# Tuning a nanobody against a nucleotidyltransferase domain

A lone tyrosine is the only aromatic residue at this site, which otherwise mixes aliphatic side chains with a few polar and charged ones. It belongs to the target, a polymerase beta nucleotidyltransferase domain-containing protein from Thermoproteaceae. The binder is a nanobody. Every structure and binding effect here, however plausible, is computed rather than measured.

Target sequence: MRLVYRIDVETALERIRPILSKRRLAVLFGSALYSQEVHDIDILIDGRDLEEALRLAAELELAIRAPADVVPLELAPPCLVAEALAKGVIITADPDYLDGAAYLAVGQCQDLLLKLREVGIIL

Starting nanobody: EVQLVESGGGLVQPGGSLRLSCAASGRTFIINSMGWFRQAPGKGRELVASIIDYNDSTYYPDSVEGRFTISRDNAKRMVYLQMNSLRAEDTAVYYCAAARGGIGSGEYDYWGQGTQVTVSS

Computed backbone of the complex, before any changes:
């Protein structure tokens, strides 16, 4: 039997929100959307700076005393971004940045899906 | 899993005021926005106020603009609708609703049971 990390998502959000409040975008996504307790916390942030994302993840881990993953929006697969923006919990956002990111991610995801259908990988 | 319970409805005279409350419980952290809807007999549900969770941006249709105010407390588990200058046409069942998700949803996933507001002499 594998041990499951028991992080109360509400408490985790409370602790990480002040750390993320100055971002142009921070969105909770992943398993935390469907559970009260999870293995880790997944956060989508603005930009493309992987080193910054890793430092931020370490800061979040210290605050919640559990694993945290931080994914820069511009480095993530477009369908992952589109789903996160559509279903995720918005921690903070610049509304214009959010609208632009959502528009782009949806279009890129739809374009990818159409290409996969053309080559017969999906229906 | 989110539960919503409205309270505060009742009978009020035209020109009067009433404050509705909505208590949310369960996994409320997944809620992106809250709204109030109303439904008069024989009519469809009409949005009368909404508030976005992360920035408190509000929306009101013209029919209630300036008379109704949506607000919430610091714990984000209570949402209120202050209704002022009430008119007979405001008579309806009022529903609290909550939407999960970030962008483009437009759909409210969770609904309360409703509370009756009657504006009558």
């Amino acid at each position: 039997m594998r041990l499951v990390y028991r992080i109360d998502v509400e408490t985790a959000l409370e602790r990480i929100r002040p750390i993320l409040s100055k971002r142009r975008l921070a969105v909770l996504f992943g398993s935390a959307l469907y559970s009260q307790e999870v293995h880790d916390i997944d956060i989508l942030i603005d930009g493309r700076d992987l080193e910054e994302a890793l430092r931020l993840a370490a800061e979040l881990e210290l605050a919640i005393r559990a694993p945290a993953d931080v994914v820069p929006l511009e480095l993530a697969p477009p369908c992952l971004v589109a789903e996160a923006l559509a279903k995720g919990v918005i921690i903070t956002a610049d509304p214009d940045y959010l609208d632009g990111a959502a528009y782009l991610a949806v279009g890129q995801c739809q374009d990818l899906l159409l290409k996969l259908r053309e080559v017969g990988i999906i229906l | 899993e989110v539960q919503l319970v409205e309270s505060g409805g009742g009978l009020v005279q035209p020109g009067g005021s009433l404050r509705l409350s909505c208590a949310a419980s369960g996994r409320t952290f997944i809620i992106n926005s809250m709204g109030w809807f109303r439904q008069a007999p024989g009519k469809g549900r009409e949005l009368v106020a909404s508030i976005i969770d992360y920035n408190d941006s509000t929306y009101y249709p013209d029919s209630v603009e300036g008379r109704f105010t949506i607000s919430r407390d610091n714990a984000k588990r209570m949402v209120y609708l202050q209704m002022n200058s009430l008119r007979a046409e405001d008579t309806a069942v009022y529903y609290c609703a909550a939407a999960r998700g970030g962008i483009g949803s437009g759909e409210y996933d969770y609904w309360g049971q409703g509370t009756q507001v009657t504006v009558s002499s």

Numbering runs sequentially along each chain, without an antibody scheme. Target residues are always marked as such, and all others are the nanobody's. Each mutant carries one replacement and is compared with the parent, the best design so far.

## 1. What does S33A do in CDR1?

S33 has no steady contact with the target. The mutant is predicted to bind about as well as the parent, so serine stays. Alanine makes no steady contact either, though G102 gains a backbone hydrogen bond with target L85.

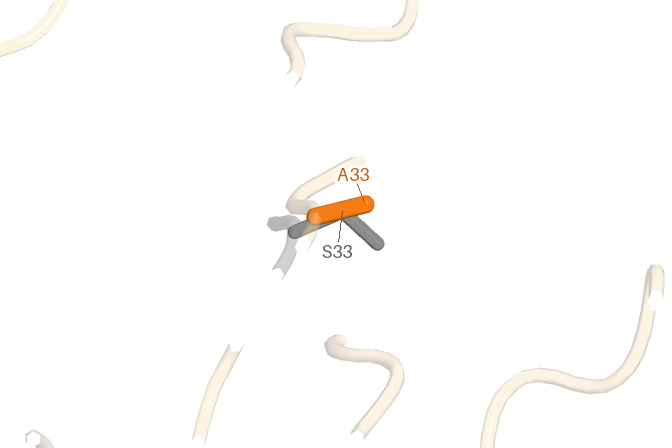
S33A, with no target residue close enough to draw; close-ups show old side chains gray, new ones orange and target residues blue. In every panel, a dashed line is a polar contact in that particular model; the text follows the consensus of the predictions, so the two can differ.

## 2. How does I30L fare?

I30, in CDR1, only grazes target L33 and V89. Predicted binding is essentially unchanged, and isoleucine is kept. Leucine rests against target L33, apparently an even trade between similar hydrophobic side chains.

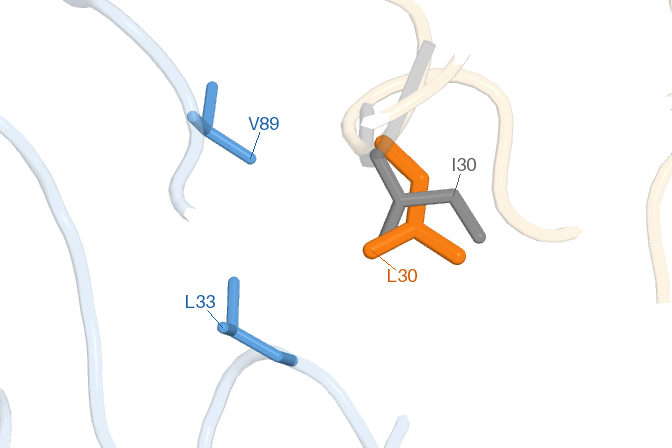
I30L beside target L33 and V89.

## 3. What follows from I103Y in CDR3?

I103 lies against target L85, L98 and A102, and shares a backbone hydrogen bond with that L85. The replacement is predicted to improve binding and is carried forward. Tyrosine keeps these contacts while also packing against and hydrogen-bonding to target D99. A ring tipped with a hydroxyl probably suits a hydrophobic patch edged by an acid.

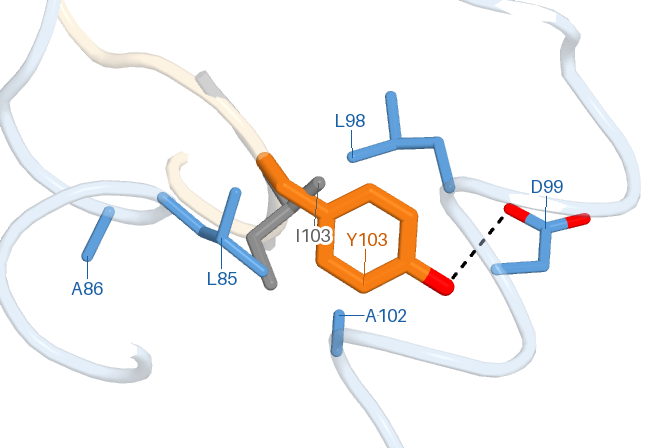
I103Y with target L85, L98, D99 and A102.

## 4. How does Y54W affect CDR2?

Y54 sits against a target strand at I90, T92 and A93. The mutant comes out behind in the prediction and is dropped. Tryptophan still meets target I90 and A93 but trades T92 for L98, suggesting that the larger ring fits the strand less well.

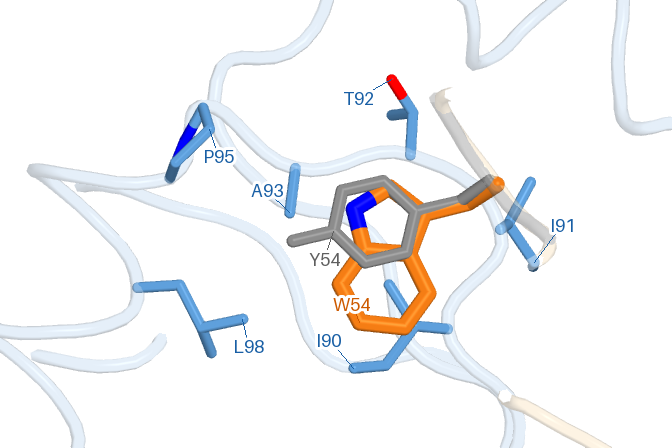
Y54W with target I90, T92, A93 and L98.

## 5. Does D53N matter?

D53, in CDR2, makes no lasting target contact. This mutant is predicted to bind better and becomes the parent. Asparagine makes none either, so contacts do not explain the gain. Removing a negative charge might help near target acids such as D99.

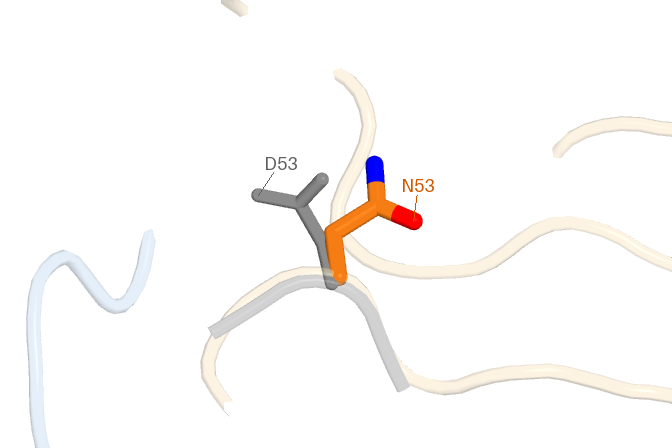
D53N, with no target residue close enough to draw.

## 6. What happens with G102S?

G102, in CDR3, forms a backbone hydrogen bond with target A86. Serine is predicted to impair binding, so glycine stays. The serine keeps that bond, adds one to the target L85 backbone and touches target I90. However, Y103 loses its hold on target L85, and R100 its hydrogen bond to target L33. Even a small side chain seems to shift the loop.

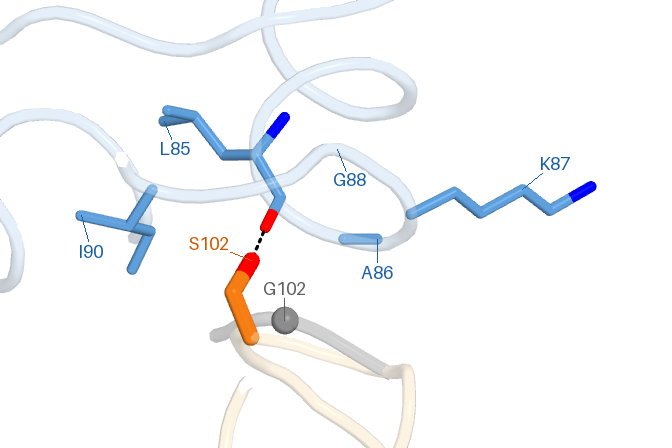
G102S with target L85, A86 and I90.

## 7. What is the effect of Y103T?

Y103 contacts target L85, L98, D99 and A102. The mutant falls far behind in the prediction and is discarded. Threonine touches only target A102, and although Y54 gains target L98, both R100 and G102 lose their hydrogen bonds to the target backbone. The short side chain probably cannot anchor CDR3.

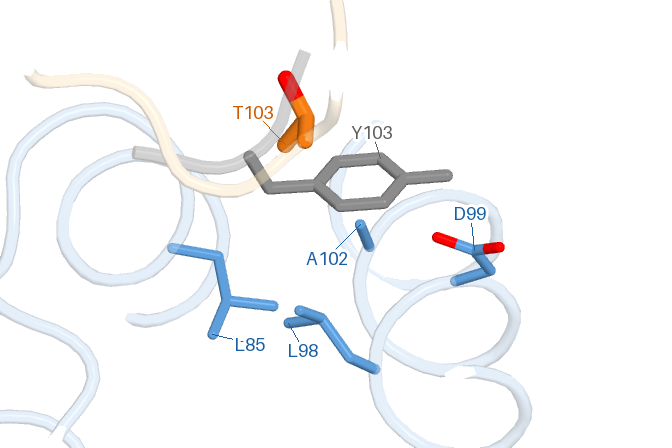
Y103T with target L85, L98, D99 and A102.

## 8. What does A99R change?

A99, in CDR3, has no steady target contact. Arginine comes out ahead in the prediction and joins the parent. It makes no steady contact itself, but neighboring R100 now leans on target Y34, so the benefit may be indirect.

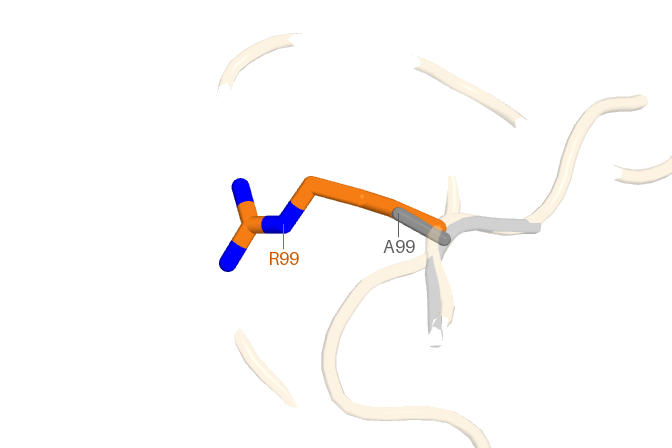
A99R, with no target residue close enough to draw.

## 9. How does Y54N compare?

Y54 covers target I90, T92 and A93. The mutant is predicted to bind far worse, and tyrosine remains. No reliable binding arrangement emerges, so new contacts cannot be described. A small polar amide presumably cannot replace the ring's broad surface.

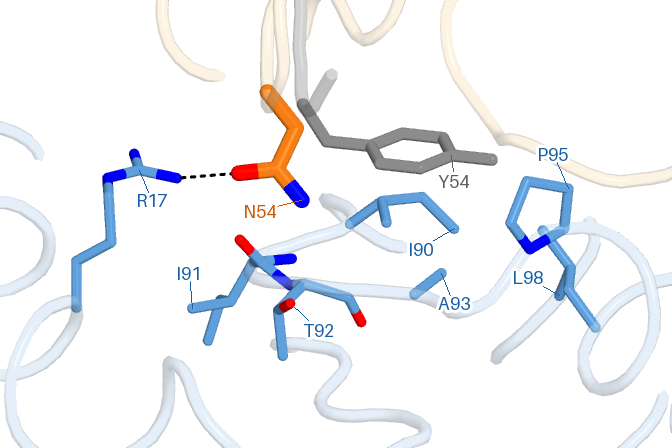
Y54N with target I90, T92 and A93.

## 10. What comes of G102Y?

G102 meets target A86 through its backbone alone. Tyrosine is predicted to impair binding severely and is not kept. It packs against target I90 and L98 and hydrogen-bonds to target D99 and the L85 backbone. Yet the bond to target A86 disappears, Y54 trades target T92 for L98, and R100 loses target L33 and Y34. The ring seems to make room at its neighbors' expense.

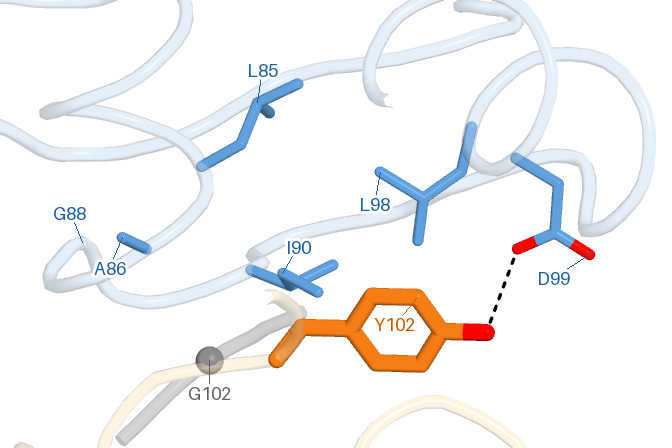
G102Y with target L85, A86, I90, L98 and D99.

## 11. Where does R27I lead?

R27, in CDR1, hydrogen-bonds to the backbone of target L33 and lies against target Y34. The mutant is predicted to bind worse and is set aside. Isoleucine holds neither contact, probably because it lacks arginine's reach and hydrogen-bond donors.

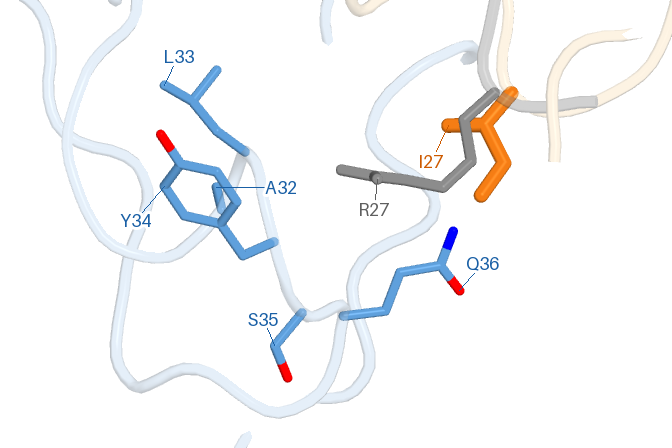
R27I beside target L33 and Y34.

## 12. Does I52E make a difference?

I52, in CDR2, has no persistent target contact. The replacement is predicted to improve binding and is adopted. Glutamate has none either, leaving the gain unexplained. Because it adds a negative charge, a simple preference for positive charge cannot account for both this result and D53N.

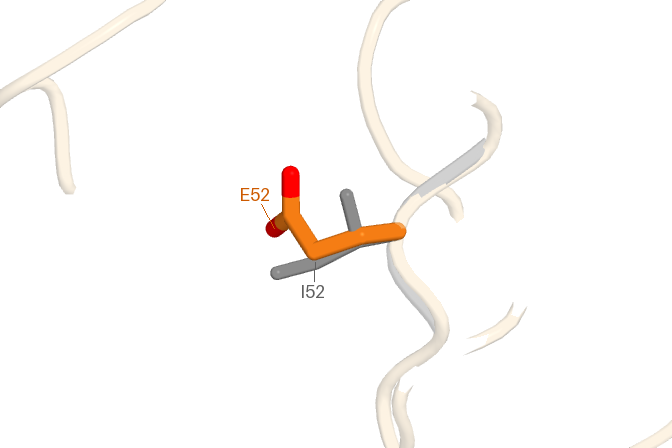
I52E, with no target residue close enough to draw.

## 13. How does G102R play out?

G102 still has its backbone bond with target A86. The prediction puts the mutant far behind, so the parent stands. Arginine forms a salt bridge with target D99, but the bond to target A86 goes, Y103 loses target L85, and R100 leaves target Y34. The charge pair apparently cannot make up for a disturbed loop.

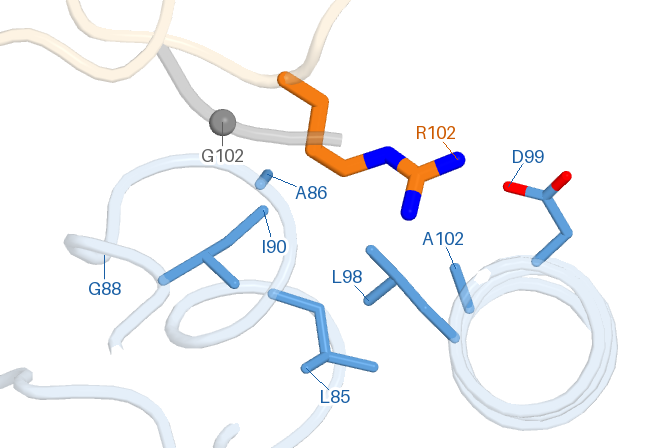
G102R with target L85, A86 and D99.

## 14. What about Y54L?

Y54 rests on target I90, T92 and A93. Leucine is predicted to impair binding greatly and is dropped. As with asparagine, the complex cannot be modelled with confidence. Hydrophobicity alone seems insufficient: the four residues compared here point to a flat ring of tyrosine's size.

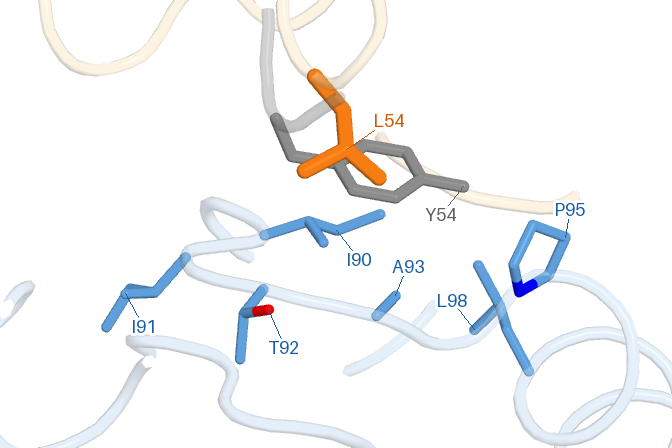
Y54L with target I90, T92 and A93.

## 15. What does G102H bring?

G102 bonds to the target A86 backbone. This mutant is predicted to bind much worse and is discarded. Histidine preserves the bond and touches target I90 and L98, but Y103 no longer packs against target L85 or L98, nor R100 against target Y34. Every side chain tried here costs neighboring contacts, suggesting that the loop needs glycine's smallness or flexibility.

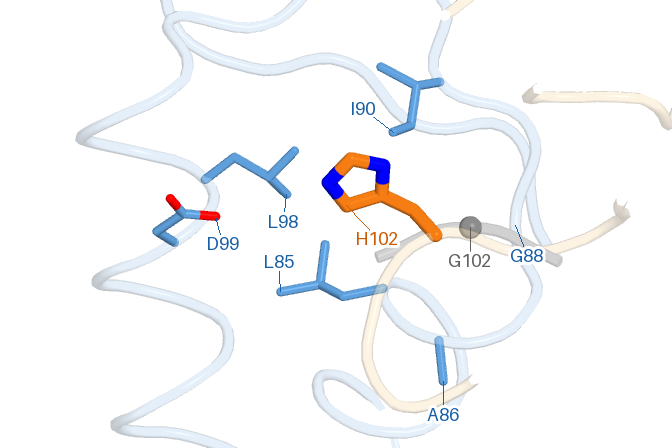
G102H with target L85, A86, I90 and L98.

## 16. How does F29S affect CDR1?

F29 lies along a target helix at V9, E10 and L13. Serine comes out behind in the prediction, so phenylalanine stays. The mutant loses target L13, the salt bridge from framework R77 to target E10, and R100's contact with target Y34. R27 and T28 gain hydrogen bonds to target A32 and E10, respectively, and I30 settles on target L33. These apparently do not offset the missing ring.

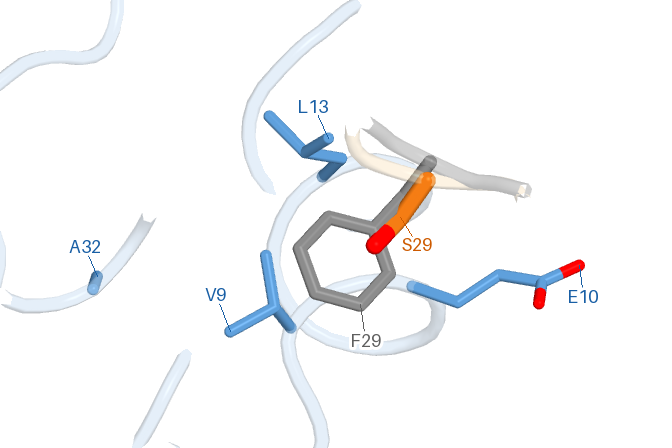
F29S with target V9, E10 and L13.

## 17. What does Y103T do in the present parent?

The parent has gained A99R and I52E since this replacement was tried, and Y103 still contacts target L85, L98, D99 and A102. Again the mutant is predicted to bind far worse and is dropped. Threonine reaches target L98 and A102 but misses L85 and D99, while R100 loses target Y34. Its short reach is the likely cause in both backgrounds.

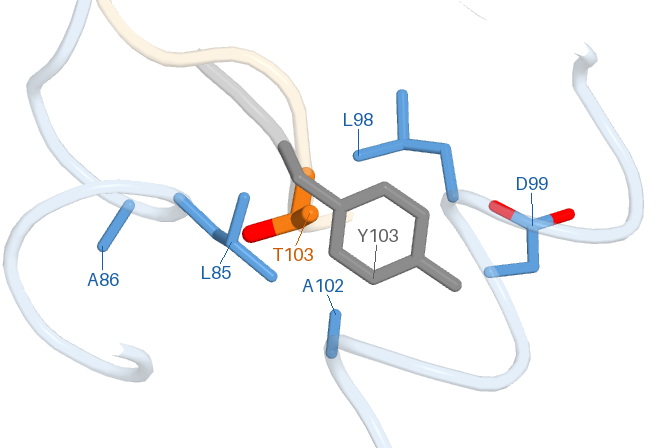
Y103T with target L85, L98, D99 and A102.

## 18. What results from G101W?

G101, in CDR3, just brushes target A86. Tryptophan is predicted to impair binding sharply, and glycine is retained. The ring packs against target K87, which does not explain the loss. This position may also need glycine's flexibility.

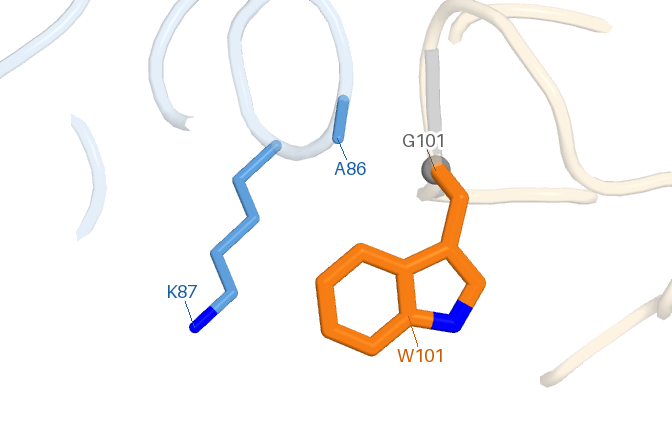
G101W beside target A86 and K87.

## The resulting design

The best design is mutant 12, carrying I52E, D53N, A99R and I103Y. It is predicted to bind far better than the starting nanobody, with a confidently modelled interface.

Final sequence: EVQLVESGGGLVQPGGSLRLSCAASGRTFIINSMGWFRQAPGKGRELVASIENYNDSTYYPDSVEGRFTISRDNAKRMVYLQMNSLRAEDTAVYYCAARRGGYGSGEYDYWGQGTQVTVSS

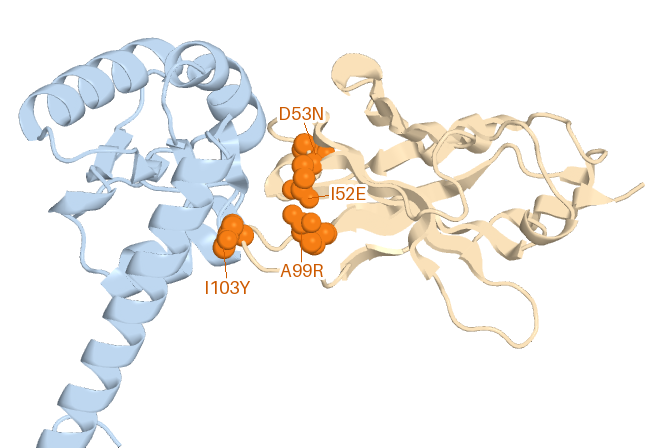
The final complex, with the target pale blue, the nanobody pale orange and side chains that differ from the start as orange spheres.

## What this target wants from a binder

The predictions favor three aromatic anchors: Y103 across target L85, L98, D99 and A102, Y54 on the target I90–A93 strand, and F29 on target V9 and L13. At 103, a long side chain that also hydrogen-bonds to target D99 does best. At 54, tyrosine beats both larger and smaller alternatives.

Around these anchors, the models favor a long hydrogen-bond donor, R27, at target L33 and Y34. The final model also has R100 against target Y34, R77 paired with target E10, and N32 bonded to the backbone of target G88 and I90, though none of these three was varied. E52, N53 and R99 each improve predicted binding without steady target contact.

The predictions argue against shrinking the anchors or adding side chains at G101 and G102. Position 102, whose backbone meets target A86, does best as glycine, even when a replacement offers new contacts of its own.